Biochemist: How does the starting design, an 89-residue minibinder, sit on its target, an XRE family transcriptional regulator?

Target: MFLRSDVFHRLLHNKQMTLLDFMKEAHCSPLTLVKALSGKDVVQSSTRFRWAQALGCSVMDIFVTRWK

Starting design: MSSEEEEAYSEIVRDALRWLEENGFAEAIFSILQDDDESDEANRRLSRIFGEGDRVYLKRYPGLDPQLVRFAVDEAFFEAFDRFLEEES

The two are predicted to dock like this:
Amino acid sequence: MFLRSDVFHRLLHNKQMTLLDFMKEAHCSPLTLVKALSGKDVVQSSTRFRWAQALGCSVMDIFVTRWK
Amino acid sequence: MSSEEEEAYSEIVRDALRWLEENGFAEAIFSILQDDDESDEANRRLSRIFGEGDRVYLKRYPGLDPQLVRFAVDEAFFEAFDRFLEEES
């Protein structure tokens, strides 16, 4: 699944979280963050759930499958 | 937000963008996306940049609302990343 970068950024703003706050909350490295923001399919299913929990949303709010 | 706060925010964003350039932010992103032998070092460099950005800028602007400073630096991170992607497209 691929990160919805626009929704991700908007949710961070709404929760008053910086990228640093997010990386600490989600236990995410800059390497994974950069790849996800660049449109790479690198975030595993358990990690997608952890990212959604950090943002207070569901996985399907910020991640999409490849569209037909 | 007041006009004075908007001007300070914009100044911090511009200053942080220069700081990111000086610290090799774009080069680190490039190495990570190339998935080369320097990806681990690039990851450590970005970790240092993100971790130090807040501290450096809170000390640099101690009379301002810490949240304003933190979000201005964070916007600089997003802007620097967007500039990188535009140049690579």

Structural biologist: Binder helix 2 lies against the target's Leu31, Val34, Lys35 and Ser38. Helix 3 covers target Leu19, Leu20, Met23 and Pro30, while helix 4 follows the target's Gln16 to Thr18 loop and reaches His9 and Leu37. However believable, these structures and binding effects are computed, not measured.

Biochemist: What happens with the binder swaps D74R+F78A?

Structural biologist: In helix 4, Asp74 touches target Thr18 and Leu19 and hydrogen-bonds to the Leu19 backbone, while Phe78 meets target His9, Leu12 and Leu19. Computed binding goes down sharply, and no reliable pose emerges. Losing either the hydrogen bond or the ring could be responsible.

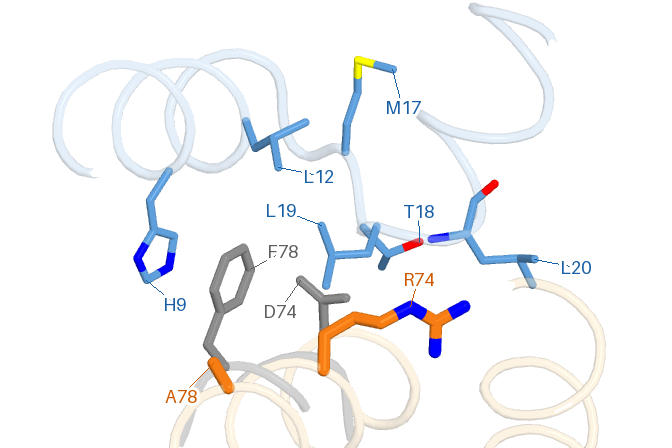
D74R+F78A overlaid on the earlier pose near target His9, Thr18 and Leu19, with old side chains gray, new ones orange and target residues blue. The close-ups each come from a single predicted structure, whose polar contacts are dashed; the description keeps to bonds found in a majority of the models.

Biochemist: And I32V, in helix 2?

Structural biologist: Ile32 rests against target Leu31, Val34 and Lys35. Predicted affinity falls. Valine keeps Leu31 and Lys35 but, one carbon smaller, apparently cannot reach Val34.

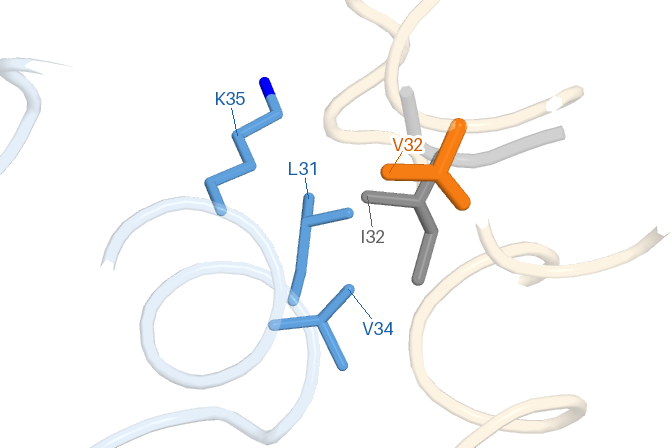
I32V beside target Leu31, Val34 and Lys35.

Biochemist: What about R70S?

Structural biologist: Arg70, in helix 4, touches target Thr18 and forms a salt bridge with Asp21. The modelled interaction gets weaker. Serine only grazes Thr18, and new hydrogen bonds elsewhere seem not to repay the lost charge pair.

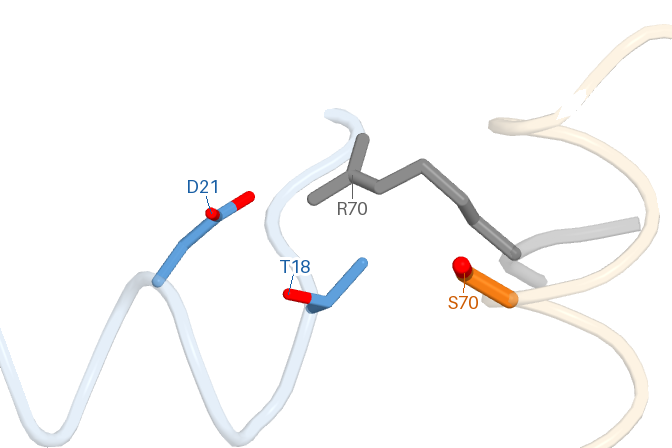
R70S with target Thr18 and Asp21.

Biochemist: How does F78W fare?

Structural biologist: Phe78 sits against target His9, Leu12 and Leu19. Predicted affinity rises, making this the baseline. Tryptophan gives up Leu12 but adds target Phe8 and Leu37, so its larger ring probably fills this hydrophobic patch more fully.

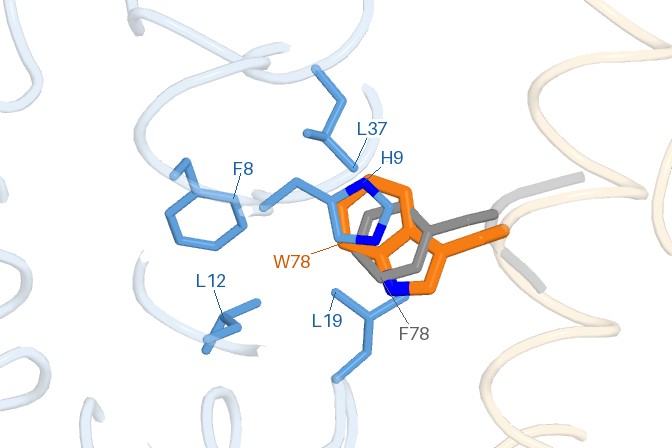
F78W among target Phe8, His9, Leu12, Leu19 and Leu37.

Biochemist: What does D74L do?

Structural biologist: Asp74 still touches target Thr18 and bonds to the Leu19 backbone. The swap is predicted to be very harmful, leaving no dependable pose. Leucine is similar in size but its side chain cannot accept a hydrogen bond, which suggests that this bond anchors the binder.

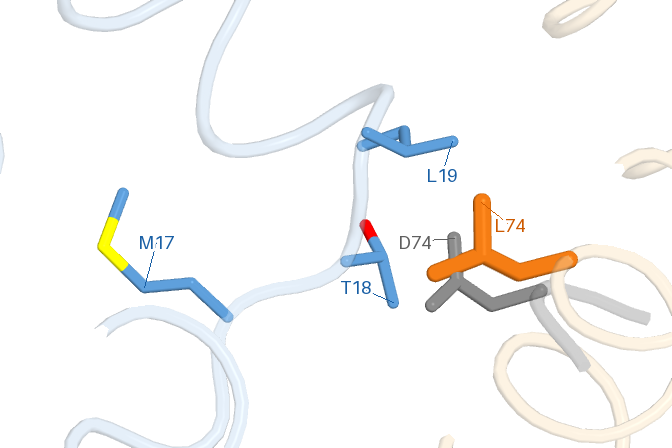
D74L overlaid on the earlier pose near target Met17, Thr18 and Leu19.

Biochemist: And F50W, in helix 3?

Structural biologist: Phe50 contacts target Leu19, Met23 and Pro30. Computed binding goes down. Tryptophan keeps these and adds the target's Leu20, Leu33 and Val34, while binder Ile32 loses Val34. Crowding is possible, but the contacts don't clearly explain the result.

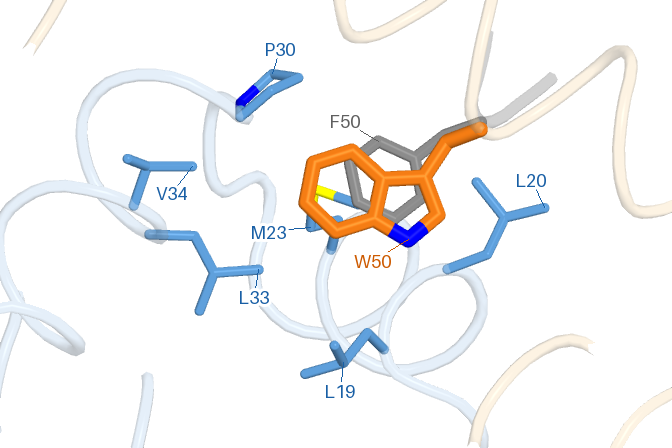
F50W among target Leu19, Leu20, Met23, Pro30, Leu33 and Val34.

Biochemist: What comes of F71H?

Structural biologist: Phe71, in helix 4, lies along target Gln16, Met17 and Thr18. The swap is predicted to be harmless but no gain, so the baseline stays. Histidine touches Gln16 and hydrogen-bonds to its backbone, perhaps offsetting the lost packing.

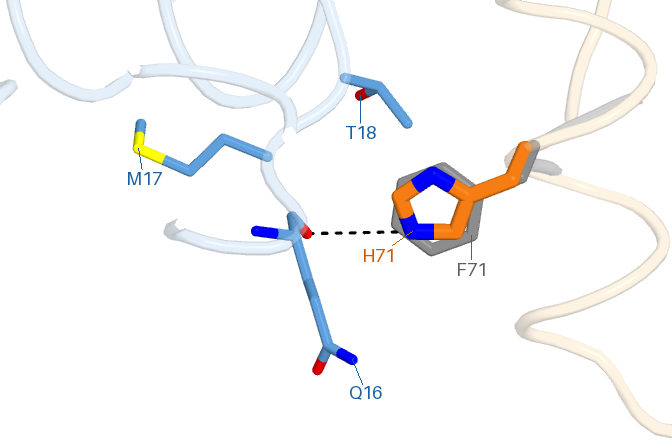
F71H beside target Gln16, Met17 and Thr18.

Biochemist: How about L33I+N43S?

Structural biologist: Binder Leu33, in helix 2, meets target Val34, Lys35 and Ser38. Asn43, in helix 3, touches target Leu31 and bonds to its backbone. The calculation disfavors the pair. Serine preserves those contacts, but isoleucine loses Lys35 and binder Phe50 loses target Pro30. Poorer packing may be the cause, though neither swap is isolated.

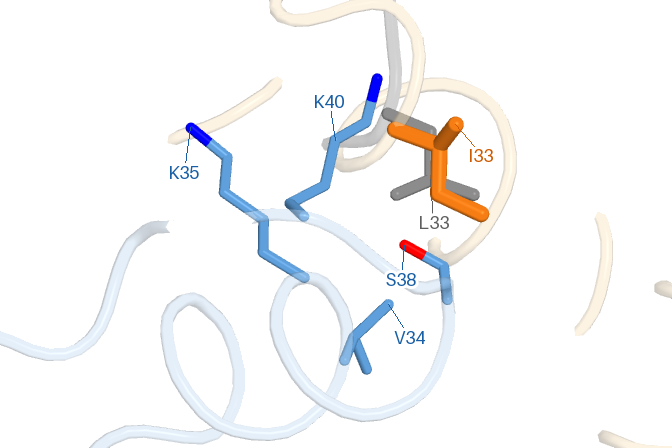
L33I with target Val34, Lys35, Ser38 and Lys40.

Biochemist: And the trial with F77M+L85P?

Structural biologist: Phe77, in helix 4, brushes target Leu19, and Leu85, in the following loop, brushes target Ser38. Predicted affinity falls. Methionine keeps its faint contact, while proline has no lasting one. Proline may restrict the loop, or the lost ring may have supported the binder's fold.

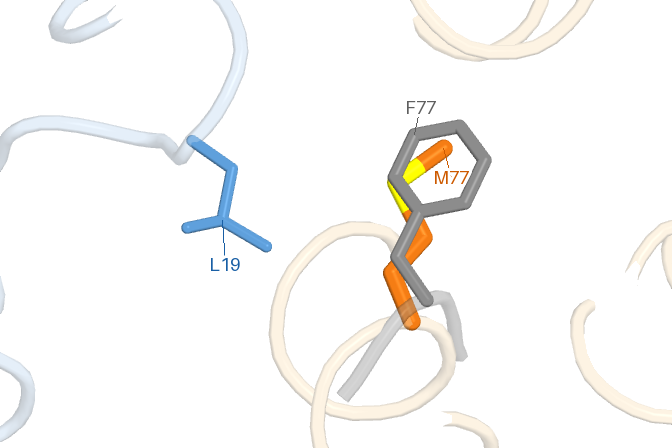
F77M near target Leu19.

Biochemist: What does D74E+F77Y give?

Structural biologist: Asp74 holds the target's Leu19 backbone, and Phe77 skims the same residue. The modelled interaction gets much weaker, with no trustworthy pose. Glutamate keeps the charge but may be too long for that hydrogen bond, although tyrosine could also contribute.

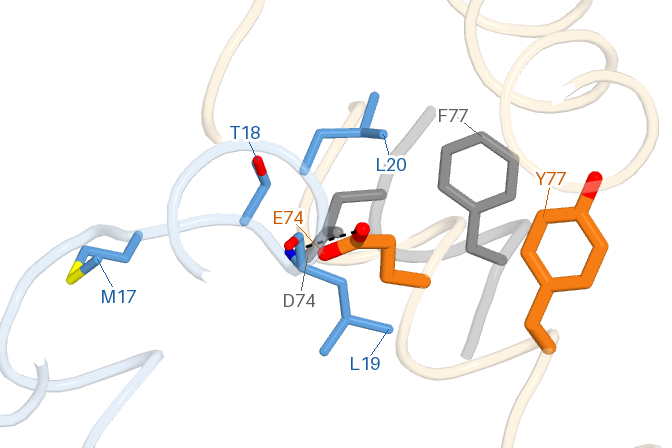
D74E+F77Y near target Met17, Thr18, Leu19 and Leu20.

Biochemist: What about L46G+F50L?

Structural biologist: Both helix 3 residues touch target Pro30, with Phe50 also covering Leu19 and Met23. Computed binding goes down steeply. Glycine hardly reaches Pro30, and Leu50 trades target Leu19 for Leu20. The smaller side chains probably loosen the packing, and glycine may destabilize the helix.

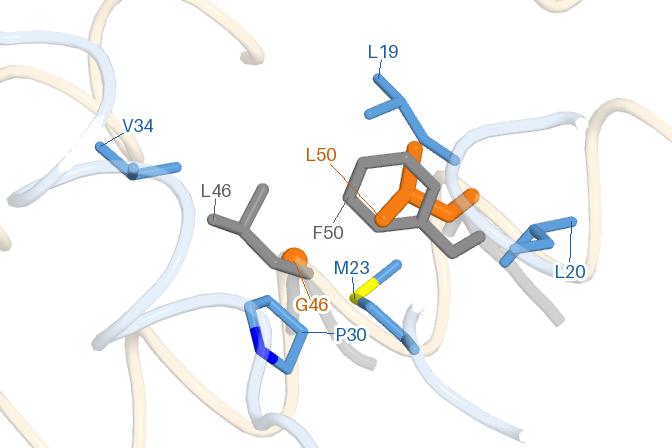
L46G+F50L with target Leu19, Leu20, Met23 and Pro30.

Biochemist: And L33K+L46F?

Structural biologist: Binder Leu33 covers target Val34, Lys35 and Ser38, and Leu46 meets target Pro30. The pair is strongly disfavored by the calculation. Lysine finds no stable partner, perhaps repelled by target Lys35. Phenylalanine contacts target Leu31 and Val34 instead, and its bulk may contribute to contact losses elsewhere.

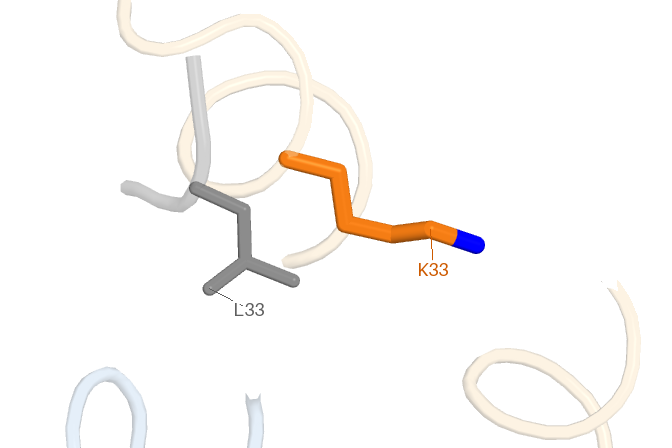
L33K, with the old binder overlaid on the new pose.

Biochemist: How does D54I+F81L turn out?

Structural biologist: Asp54, in helix 3, touches target Leu20, and Phe81, in helix 4, touches target Leu37 and Ser38. The modelled interaction gets stronger, and both swaps join the baseline. Ile54 keeps Leu20, while Leu81 only skims target Leu19, Val34 and Leu37. A hydrophobic partner plausibly suits Leu20 better than a charged one, but the credit cannot be divided.

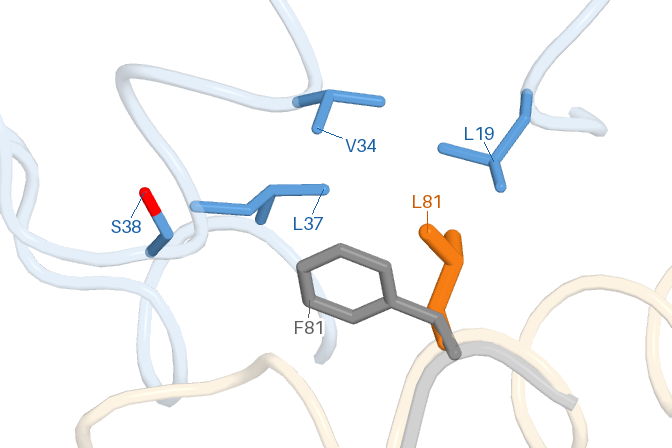
F81L near target Leu19, Val34, Leu37 and Ser38.

Biochemist: What happens with D74E+E87I?

Structural biologist: Asp74 engages target Thr18 and the Leu19 backbone, whereas Glu87, in the binder's tail, has no regular partner. Predicted affinity falls sharply, and the pose becomes uncertain. Glutamate at 74 is again the likelier cause, though it is not tested alone.

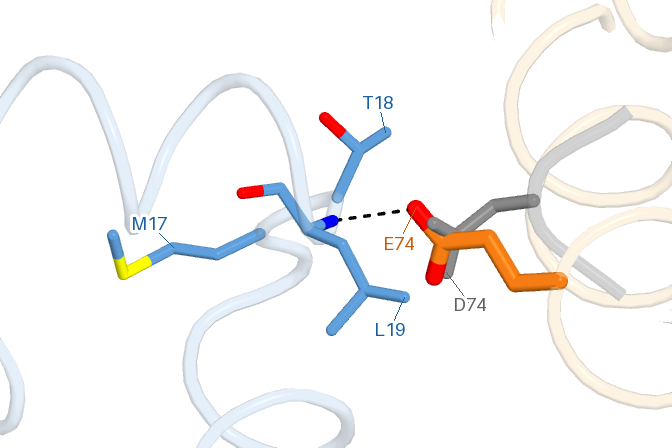
D74E beside target Met17, Thr18 and Leu19.

Biochemist: And L33Q+F50V?

Structural biologist: Binder Leu33 lies on target Val34, Lys35 and Ser38, and Phe50 on target Leu19, Met23 and Pro30. This is predicted to be very harmful. Glutamine hydrogen-bonds to Ser38, and valine merely grazes target Leu20. The new bond probably cannot replace hydrophobic packing at both sites.

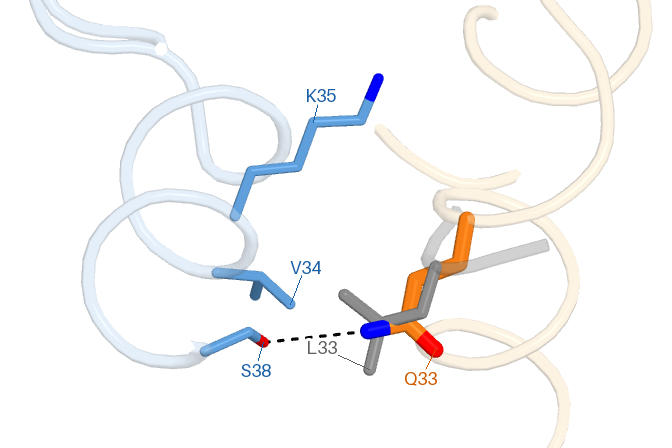
L33Q with target Val34, Lys35 and Ser38.

Biochemist: What about F50Y+R70H?

Structural biologist: Phe50 occupies that same patch, and Arg70 pairs with target Asp21. Computed binding goes far down. The binder shifts, with tyrosine just brushing target Leu19 and Leu20, and histidine touching target Thr18 and Leu20. A hydroxyl in a nonpolar site and the lost salt bridge could both matter.

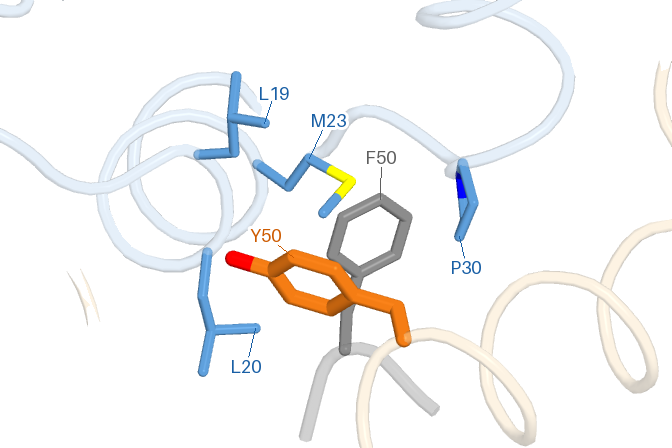
F50Y near target Leu19, Leu20, Met23 and Pro30.

Biochemist: How does L85V+E88R fare?

Structural biologist: In the binder's tail, Leu85 now rests on target Leu37, and Glu88 has no persistent contact. The pair is predicted to be helpful and enters the baseline. Valine lightly touches target Ser5 and Leu37, and arginine grazes target Arg4 and Asp6. Attraction to Asp6 is conceivable, but such faint contacts don't explain the gain.

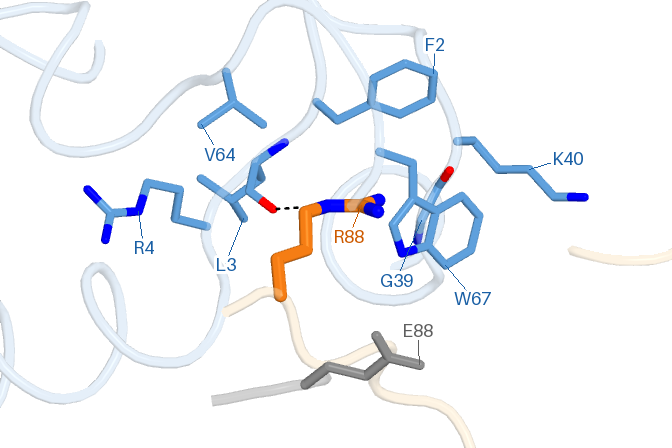
E88R near target Arg4, Gly39 and Trp67, with the old binder overlaid on the new pose.

Biochemist: Which design comes out best overall?

Structural biologist: The one carrying D54I+F78W+F81L+L85V+E88R: MSSEEEEAYSEIVRDALRWLEENGFAEAIFSILQDDDESDEANRRLSRIFGEGIRVYLKRYPGLDPQLVRFAVDEAFWEALDRFVEERS

Its predicted affinity is far above the start's, and its interface is modelled with confidence. Binder Glu86 now makes a backbone-to-backbone hydrogen bond with target Leu37 and lies against Ser38 and Gly39.

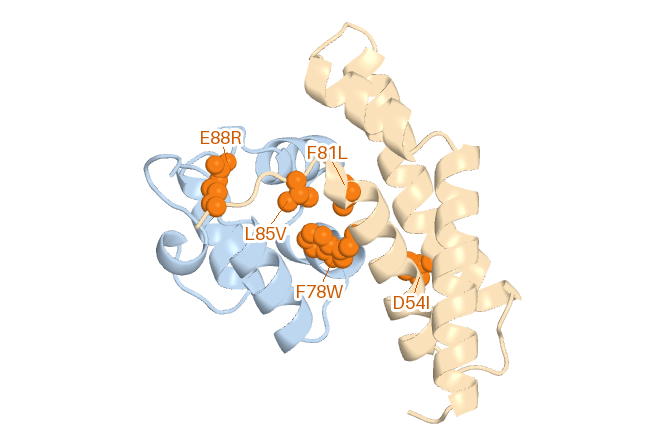
The final complex, with the target pale blue, the binder pale orange and the changed side chains as orange spheres.

Biochemist: So what does this target want from a binder?

Structural biologist: The predictions favor hydrophobic packing held by precise polar contacts. On helix 4, that means Asp74 for the target's Leu19 backbone, Arg70 for its Asp21, and Trp78 for its Phe8, His9, Leu19 and Leu37. Position 71 accepts phenylalanine or histidine. They also favor binder Phe50 and Leu46 around target Pro30, and binder Ile32 and Leu33 along the target's Leu31 to Ser38 stretch. Binder Ile54 with Leu81, and Val85 with Arg88, are supported only as pairs.

They disfavor replacing Asp74, shortening Ile32 or Arg70, and enlarging Phe50. Paired swaps also argue against shrinking Phe50 or making binder position 33 polar.